# Reviewing a minibinder against a ParB domain nuclease

The target was a ParB domain protein nuclease from a mine drainage metagenome.

Target sequence: MTPGTEPSTARSPPQRAREFRYRFELLPLAALRAHEAVDPENLLQVLGKIRRQHLVDEPILVAEAADGLFVVLNGHHRFAALRELGAQRAPAWVVDYEGEAVVLERWPGSRVQTPPTKAEVVERALSGDLFPPKTTRHRLTSPLPTRVTHLADLR

Starting binder: QELDPRGFTPAERVRILARAYLHRFARGDTPSDLELYRPFARRLEELLRELEAMDTPESRRYYRELRAAMERKRARLAAEAA

A model of the two together, with the target as the first chain:
Amino acid sequence: MTPGTEPSTARSPPQRAREFRYRFELLPLAALRAHEAVDPENLLQVLGKIRRQHLVDEPILVAEAADGLFVVLNGHHRFAALRELGAQRAPAWVVDYEGEAVVLERWPGSRVQTPPTKAEVVERALSGDLFPPKTTRHRLTSPLPTRVTHLADLR
Amino acid sequence: QELDPRGFTPAERVRILARAYLHRFARGDTPSDLELYRPFARRLEELLRELEAMDTPESRRYYRELRAAMERKRARLAAEAA
């Protein structure tokens, strides 16, 4: 086994060498912070689907923030639906938001001319000052594994 | 009780929507209230009419709370426009 430690004098290592880090967790809903408002009709669609299927077919995407809080990057409607169902936890992919693996884009057709920054997304989430629906889009440079979670496991 | 294609009775749908709007607008100290309020304004007025038509103790409570939240948002928007 090789620890792989580079000399501390390295100034500009190749940036594409960083591994995409992610982990799956069942996170308490109380620890989650949305950054964007949901569309109520989409909430009804997602809620109806989860209630019918008794499962969540895709974990939400979150970034770890200060004080044990997690900012929701994607999956706001699943978060809202689980809250409405009285779930205690949500299935989540926790990702390294500061790295290059998560690309923050402006939603096509958004009236904002400048895309939000990742810092602004975190600030909005922690303050509760939500963006309107369809403001941000988070794209991953690599796919995440498929993970289905039964609703019974989220109580 | 008649279910819609998503599996909700009319009463369930209205209650779920009311809670969703109250959760969003009970956070009334956000600086971007216009951006958040404008896309929902028409649907919110429709929801208020549905809550009024239900006329139960719970629907009357949701109506009052939601209308009060809306009036606060409108007042803030008017103040910012002045």

Every structure and outcome here was computed by a prediction model, and none was measured in a lab.

## 1. R6Y

The R6Y mutant was predicted to diminish binding sharply. In the binder's opening loop, Arg6 had formed a salt bridge with the target's Glu41 and rested against Leu44 and Gln45. Uncharged tyrosine lay against the target's Gly48, Lys49 and Arg52 instead, and the binder shifted. The bridge may have helped hold this design in place.

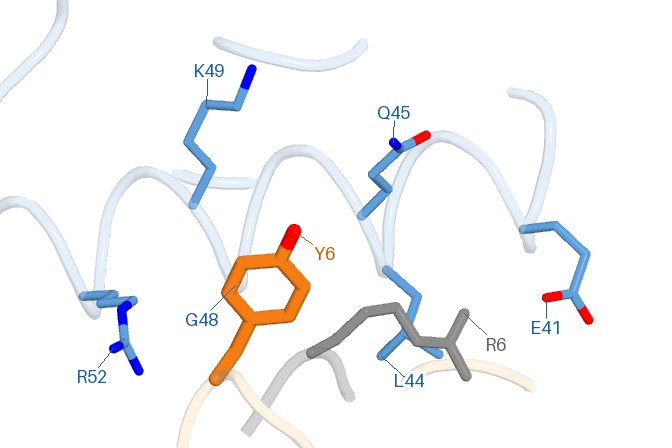
R6Y with target residues Glu41, Leu44, Gln45, Gly48, Lys49 and Arg52, showing the old side chain in gray, the new in orange and the target in blue. These views use one predicted model apiece and draw its polar contacts as dashes; only those that persist from model to model count as bonds in the text.

## 2. G28N

Predicted binding fell steeply with G28N. Neither residue at this binder loop position touched the target consistently, and small rearrangements along helix 1 did not explain the loss. The loop may have needed a backbone shape that glycine adopts more easily.

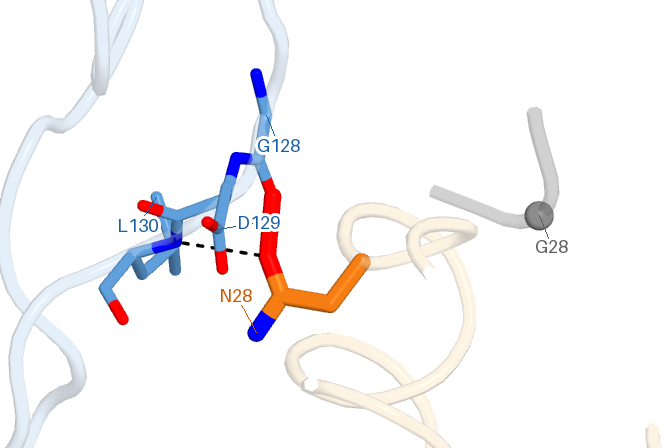
G28N near the target's Gly128, Asp129 and Leu130, with the old binder overlaid on the new pose.

## 3. Y21F

Y21F was also predicted to diminish binding greatly. Tyr21, in binder helix 1, had leaned on the target's Pro40, whereas the mutant could not be placed reliably. Phenylalanine keeps the ring and lacks only the hydroxyl, so that contact offered no clear explanation.

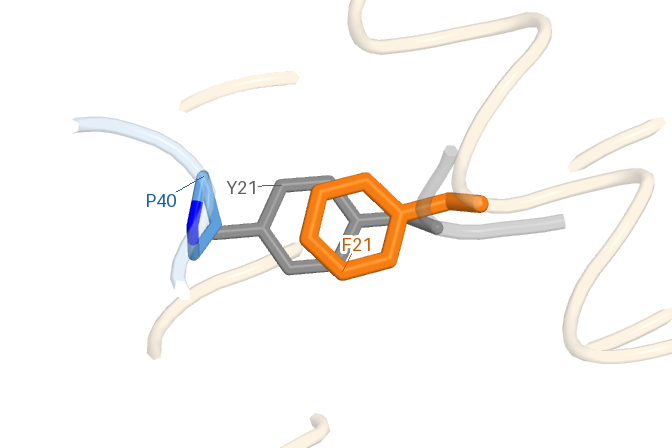
Y21F beside the target's Pro40.

## 4. H23T

The model predicted H23T to diminish binding. His23, in binder helix 1, had lain against the target's Arg83, but threonine made no lasting contact. Its short, branched side chain probably lacked the reach, and it is also less suited to a helix.

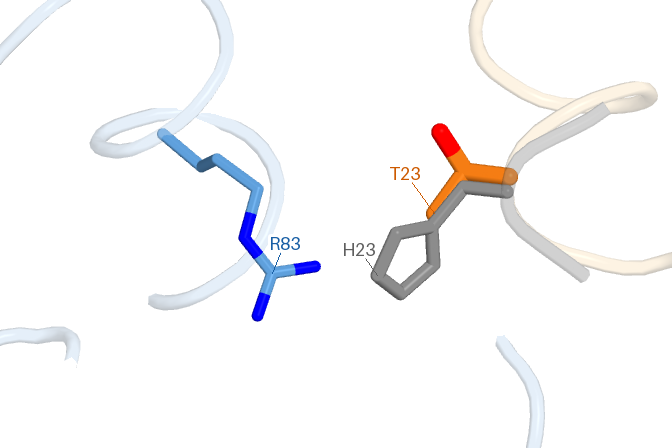
H23T beside the target's Arg83.

## 5. R27S

A large drop in predicted binding followed R27S. From the loop after binder helix 1, Arg27 had hydrogen-bonded to the backbone of the target's Gly128. Serine was probably too short to span that gap, and the mutant's placement became uncertain.

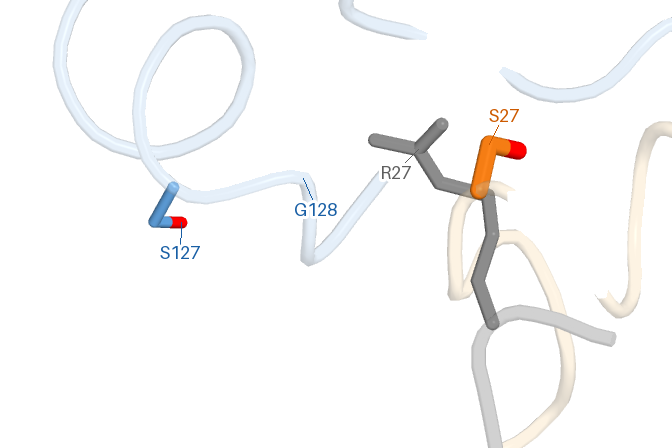
R27S with the target's Ser127 and Gly128.

## 6. R27A

R27A, too, was predicted to diminish binding severely, leaving no dependable binding arrangement. Alanine's methyl group cannot reproduce arginine's hydrogen bond to the target's Gly128. With two small replacements faring alike, this position seemed to need length, positive charge or both.

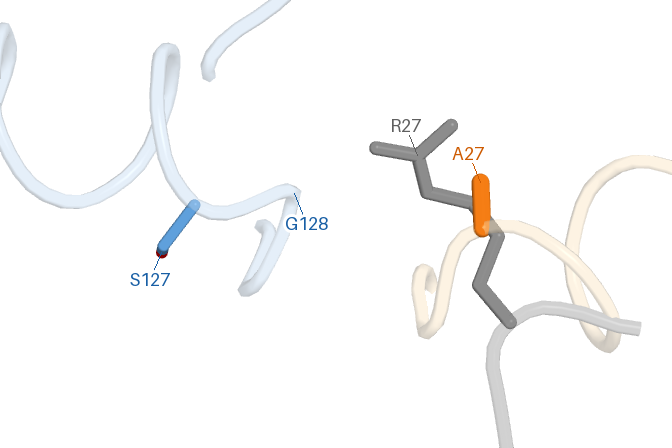
R27A overlaid on the earlier design's pose, near the target's Ser127 and Gly128.

## 7. R6N

With R6N, predicted binding was greatly diminished. Asparagine lacks the charge that had paired binder Arg6 with the target's Glu41, and the model could not settle on a position for the mutant. As with tyrosine, the starting design appeared to depend on that pairing.

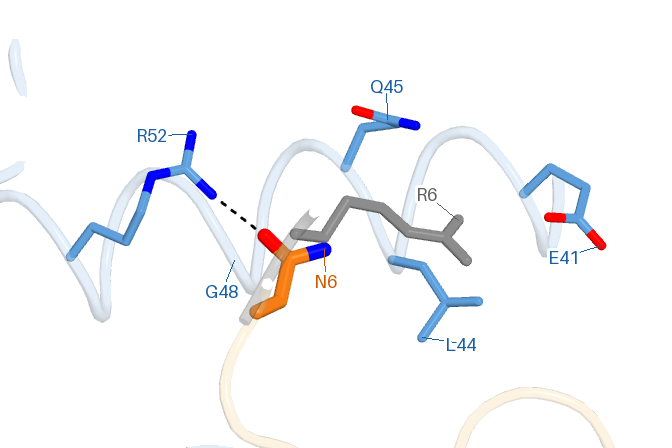
R6N with the target's Glu41, Leu44, Gln45, Gly48 and Arg52.

## 8. R24K

The R24K swap was predicted to diminish binding heavily. Arg24, in binder helix 1, had only grazed the target's Ala37 and Val38, and the lysine mutant had no trustworthy placement. Lysine's more concentrated charge may have been harder to accommodate beside these nonpolar residues.

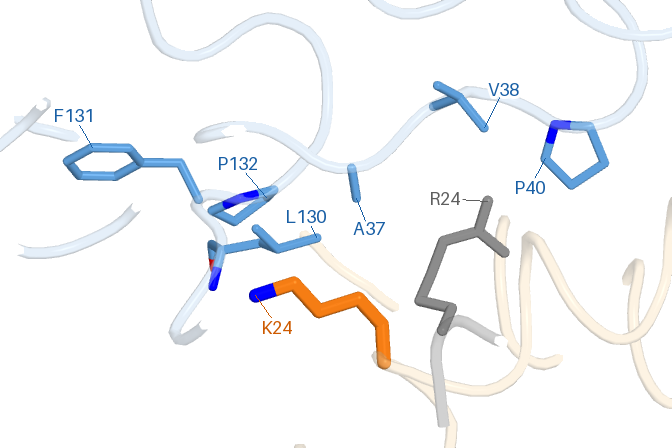
R24K overlaid on the earlier design's pose, near the target's Ala37, Val38, Pro40 and Pro132.

## 9. P39D

P39D brought a steep decline in predicted binding. Pro39, in binder helix 2, had made no consistent target contact, so no lost interaction explained why the mutant's placement was unreliable. Proline's rigidity may have shaped the helix for its neighbors. The starting design remained the current lead.

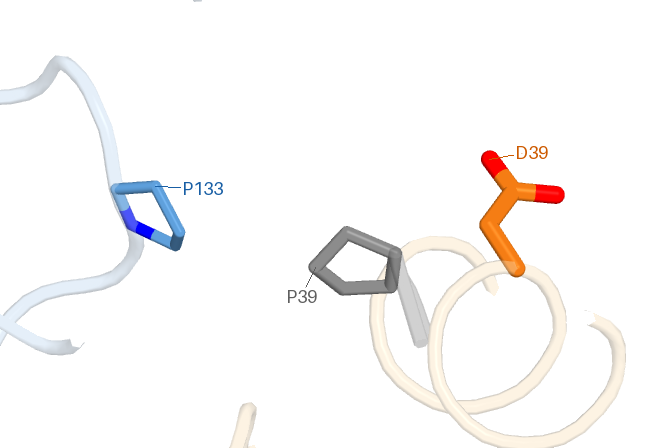
P39D overlaid on the earlier design's pose, near the target's Pro133.

## 10. R24M

R24M was predicted to boost binding and became the current lead. Where arginine had scarcely met the target, methionine nestled against its Ala37, Pro40 and Pro133. A flexible, uncharged side chain probably suited this nonpolar patch better than arginine or lysine.

Elsewhere, binder Ala20 reached the target's Pro40, and binder Asp33 gained a salt bridge with its Arg124 and contact with Pro132. Binder Ile16 and His23 lost their packing against the target's Glu84 and Arg83, respectively.

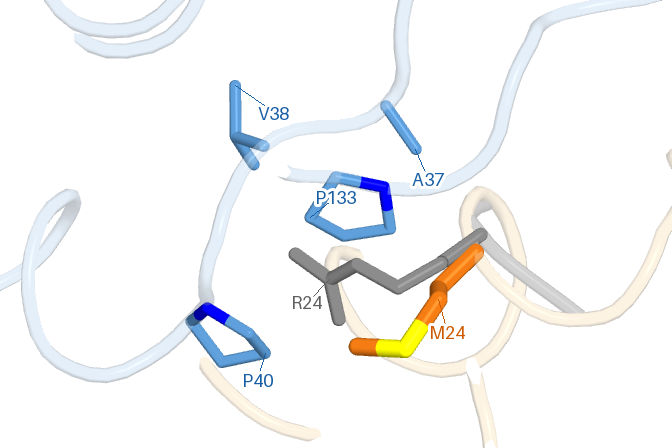
R24M with the target's Ala37, Val38, Pro40 and Pro133, with the old binder overlaid on the new pose.

## 11. A69H

Adding A69H was predicted to boost binding further, and the current lead now carried both swaps. Neither residue at this position in binder helix 3 made lasting target contact, so the effect was presumably indirect, and its cause was unclear. Binder Ile16 and His23 recovered their lost contacts and Thr30 met the target's Asp129, while binder Asp33 and Tyr37 let go of their partners.

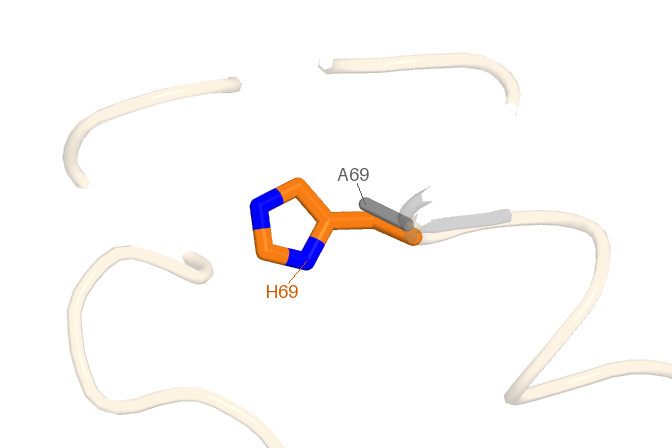
A69H, with the old binder overlaid on the new pose and no target residue close enough to draw.

## 12. Y62D

Compared with the current lead, Y62D was predicted to diminish binding. Neither residue at this helix 3 site engaged the target, although binder Phe40 lost contact with the target's Asp39. Exchanging a large ring for a small acid may have disturbed the binder's own packing.

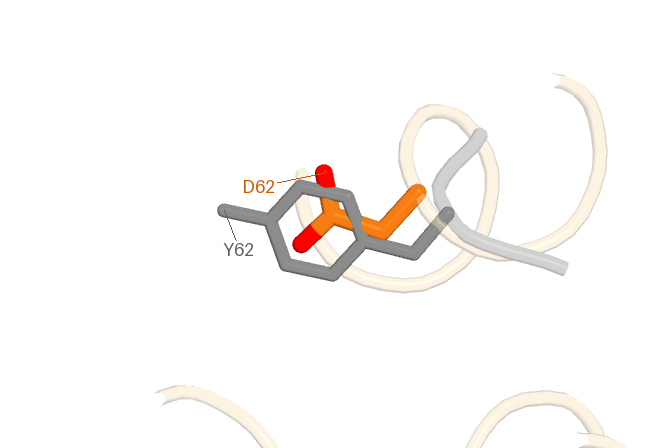
Y62D, with no target residue close enough to draw.

## 13. R6Y

On the current lead, R6Y left predicted binding essentially unchanged and was not kept. Tyrosine gave up the salt bridge to the target's Glu41 but stayed against Leu44 and Gln45. The contrast with the first mutant suggested that the interface had become less reliant on this bridge.

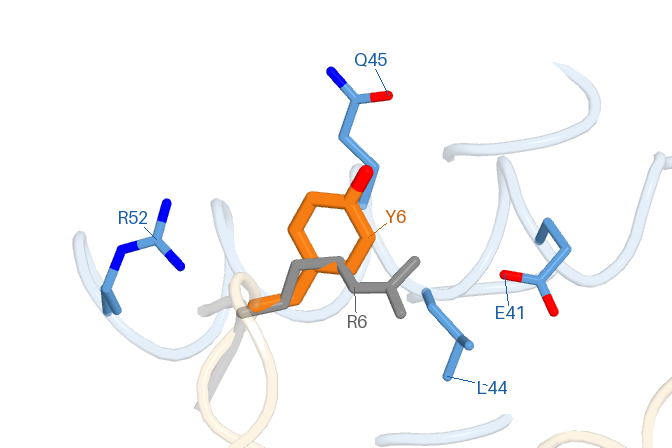
R6Y with the target's Glu41, Leu44, Gln45 and Arg52.

## 14. H23N

H23N made little difference to predicted binding and was set aside. Binder His23 had both packed against and hydrogen-bonded to the target's Arg83, which asparagine merely brushed. That contact therefore seemed dispensable here. Threonine's earlier penalty could have reflected either its branched shape or the less forgiving starting design.

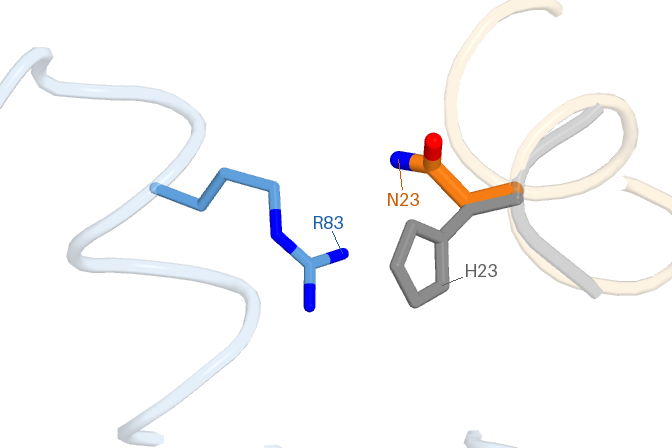
H23N beside the target's Arg83.

## 15. F8H

Predicted binding held steady with F8H, and the current lead stood. Phe8, in the binder's opening loop, had covered the target's Leu44, Leu47, Gly48 and Arg51. Histidine retained both leucine contacts and hydrogen-bonded to Arg51 and the Leu44 backbone. These polar interactions may have offset the reduced nonpolar packing.

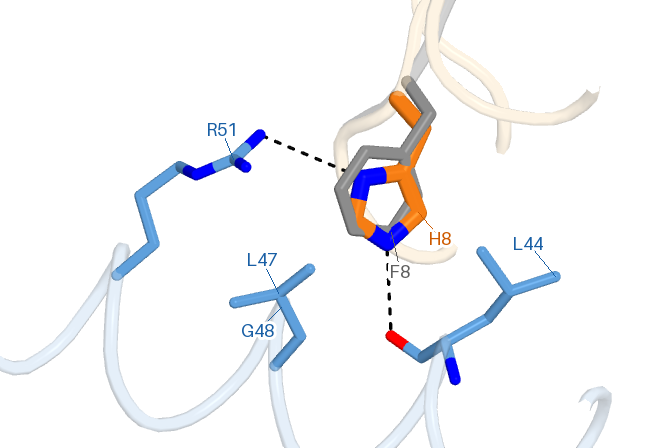
F8H with the target's Leu44, Leu47, Gly48 and Arg51.

## 16. R43E

Reversing a charge with R43E had no appreciable predicted effect on binding, and the swap was dropped. Arg43, in binder helix 2, had formed a salt bridge with the target's Asp39. Glutamate made no stable contact, and binder Phe40 also parted from Asp39, suggesting that this pairing contributed little.

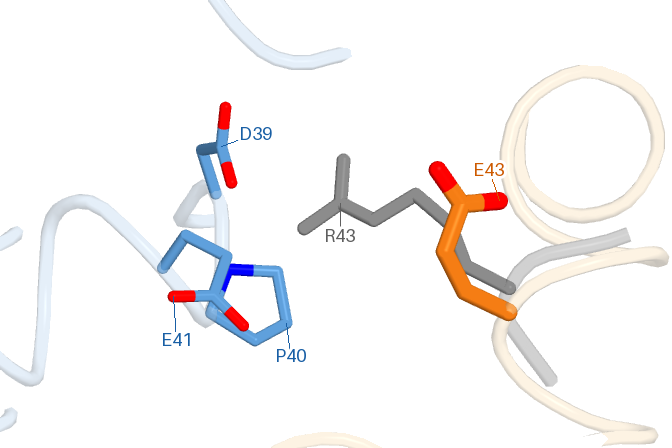
R43E with the target's Asp39, Pro40 and Glu41.

## 17. S32Y

The S32Y mutant was predicted to bind about as well as the current lead, which stayed. Binder loop residue Ser32 had hydrogen-bonded to the target's Arg124 and Asp129, whereas tyrosine lay against both. Binder Arg27 gained a salt bridge with Asp129, while binder Pro31 and Leu36 each lost a contact. The gains and losses apparently balanced.

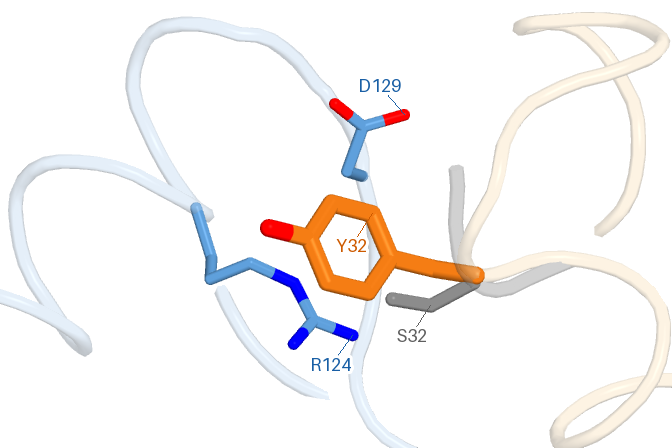
S32Y with the target's Arg124 and Asp129.

## 18. R6N

R6N was predicted to be neutral for binding on the current lead and was not adopted. Like tyrosine, asparagine remained against the target's Leu44 and Gln45 without bridging to Glu41. This reinforced the inference that the charge mattered mainly in the starting design.

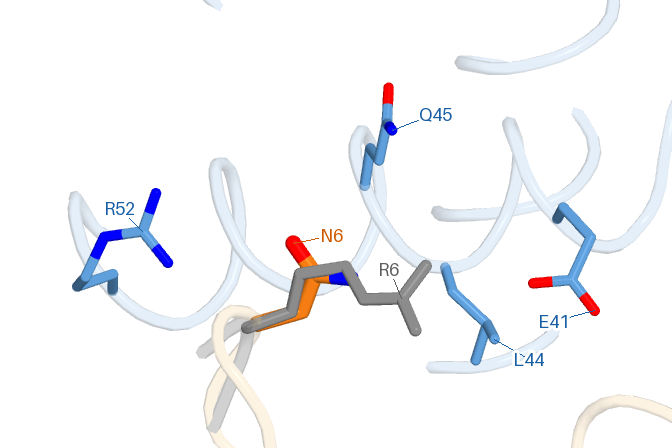
R6N with the target's Glu41, Leu44, Gln45 and Arg52.

## 19. R19F

R19F was predicted to diminish binding and was discarded. Arg19, in binder helix 1, had formed a salt bridge with the target's Glu84, which phenylalanine hardly reached. Binder Arg15 took over the pairing, but binder Thr30, Pro31 and Ser32 lost contacts with the target's Asp129. The replacement bridge may have held the binder in a less favorable position.

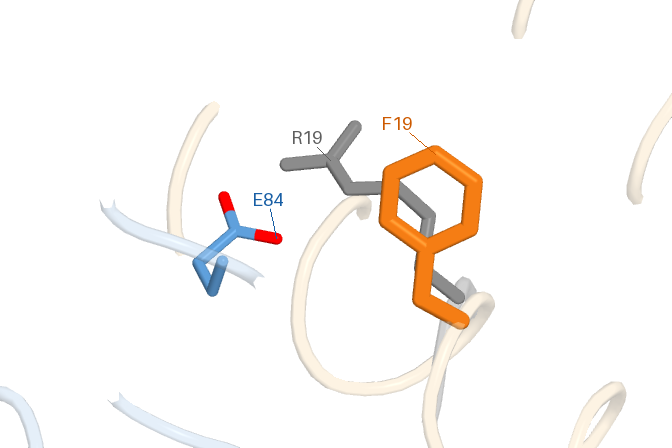
R19F beside the target's Glu84.

## The resulting design

The best design carried R24M/A69H. It was predicted to bind far better than the starting binder, with a confidently modelled interface.

Final binder: QELDPRGFTPAERVRILARAYLHMFARGDTPSDLELYRPFARRLEELLRELEAMDTPESRRYYRELRAHMERKRARLAAEAA

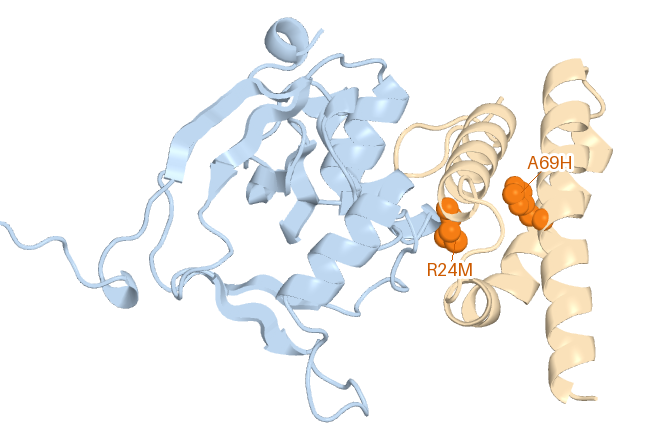
The final complex, with the target in pale blue, the binder in pale orange and side chains that differ from the start as orange spheres.

## What this target wants from a binder

The predictions favored nonpolar coverage of two target patches. Binder Phe8, Ile16 and Leu17 covered the surface around the target's Leu44 and Leu47, with histidine also tolerated at position 8. Binder Ala20, Tyr21, Met24, Leu36 and Phe40 lay across the target's Ala37, Pro40, Pro132 and Pro133. Position 24 gave the clearest lesson, preferring methionine to either positive residue tried.

Around those patches, the predictions favored arginine at binder position 19, opposite the target's Glu84, and the long Arg27 near its Gly128. Binder residues 30 to 32 gathered at the target's Asp129, where position 32 accepted serine or tyrosine. Binder Glu12 paired with the target's Arg51 but was never varied. Once R24M/A69H was present, binder positions 6, 23 and 43 could each give up a polar interaction at little predicted cost.

The swaps to avoid, by these predictions, were lysine at binder position 24, phenylalanine at 19 or 21, threonine at 23 and small residues at 27, though most were tried only on the more fragile starting design. The predictions also favored keeping binder Gly28, Pro39, Tyr62 and His69, although none made steady contact with the target.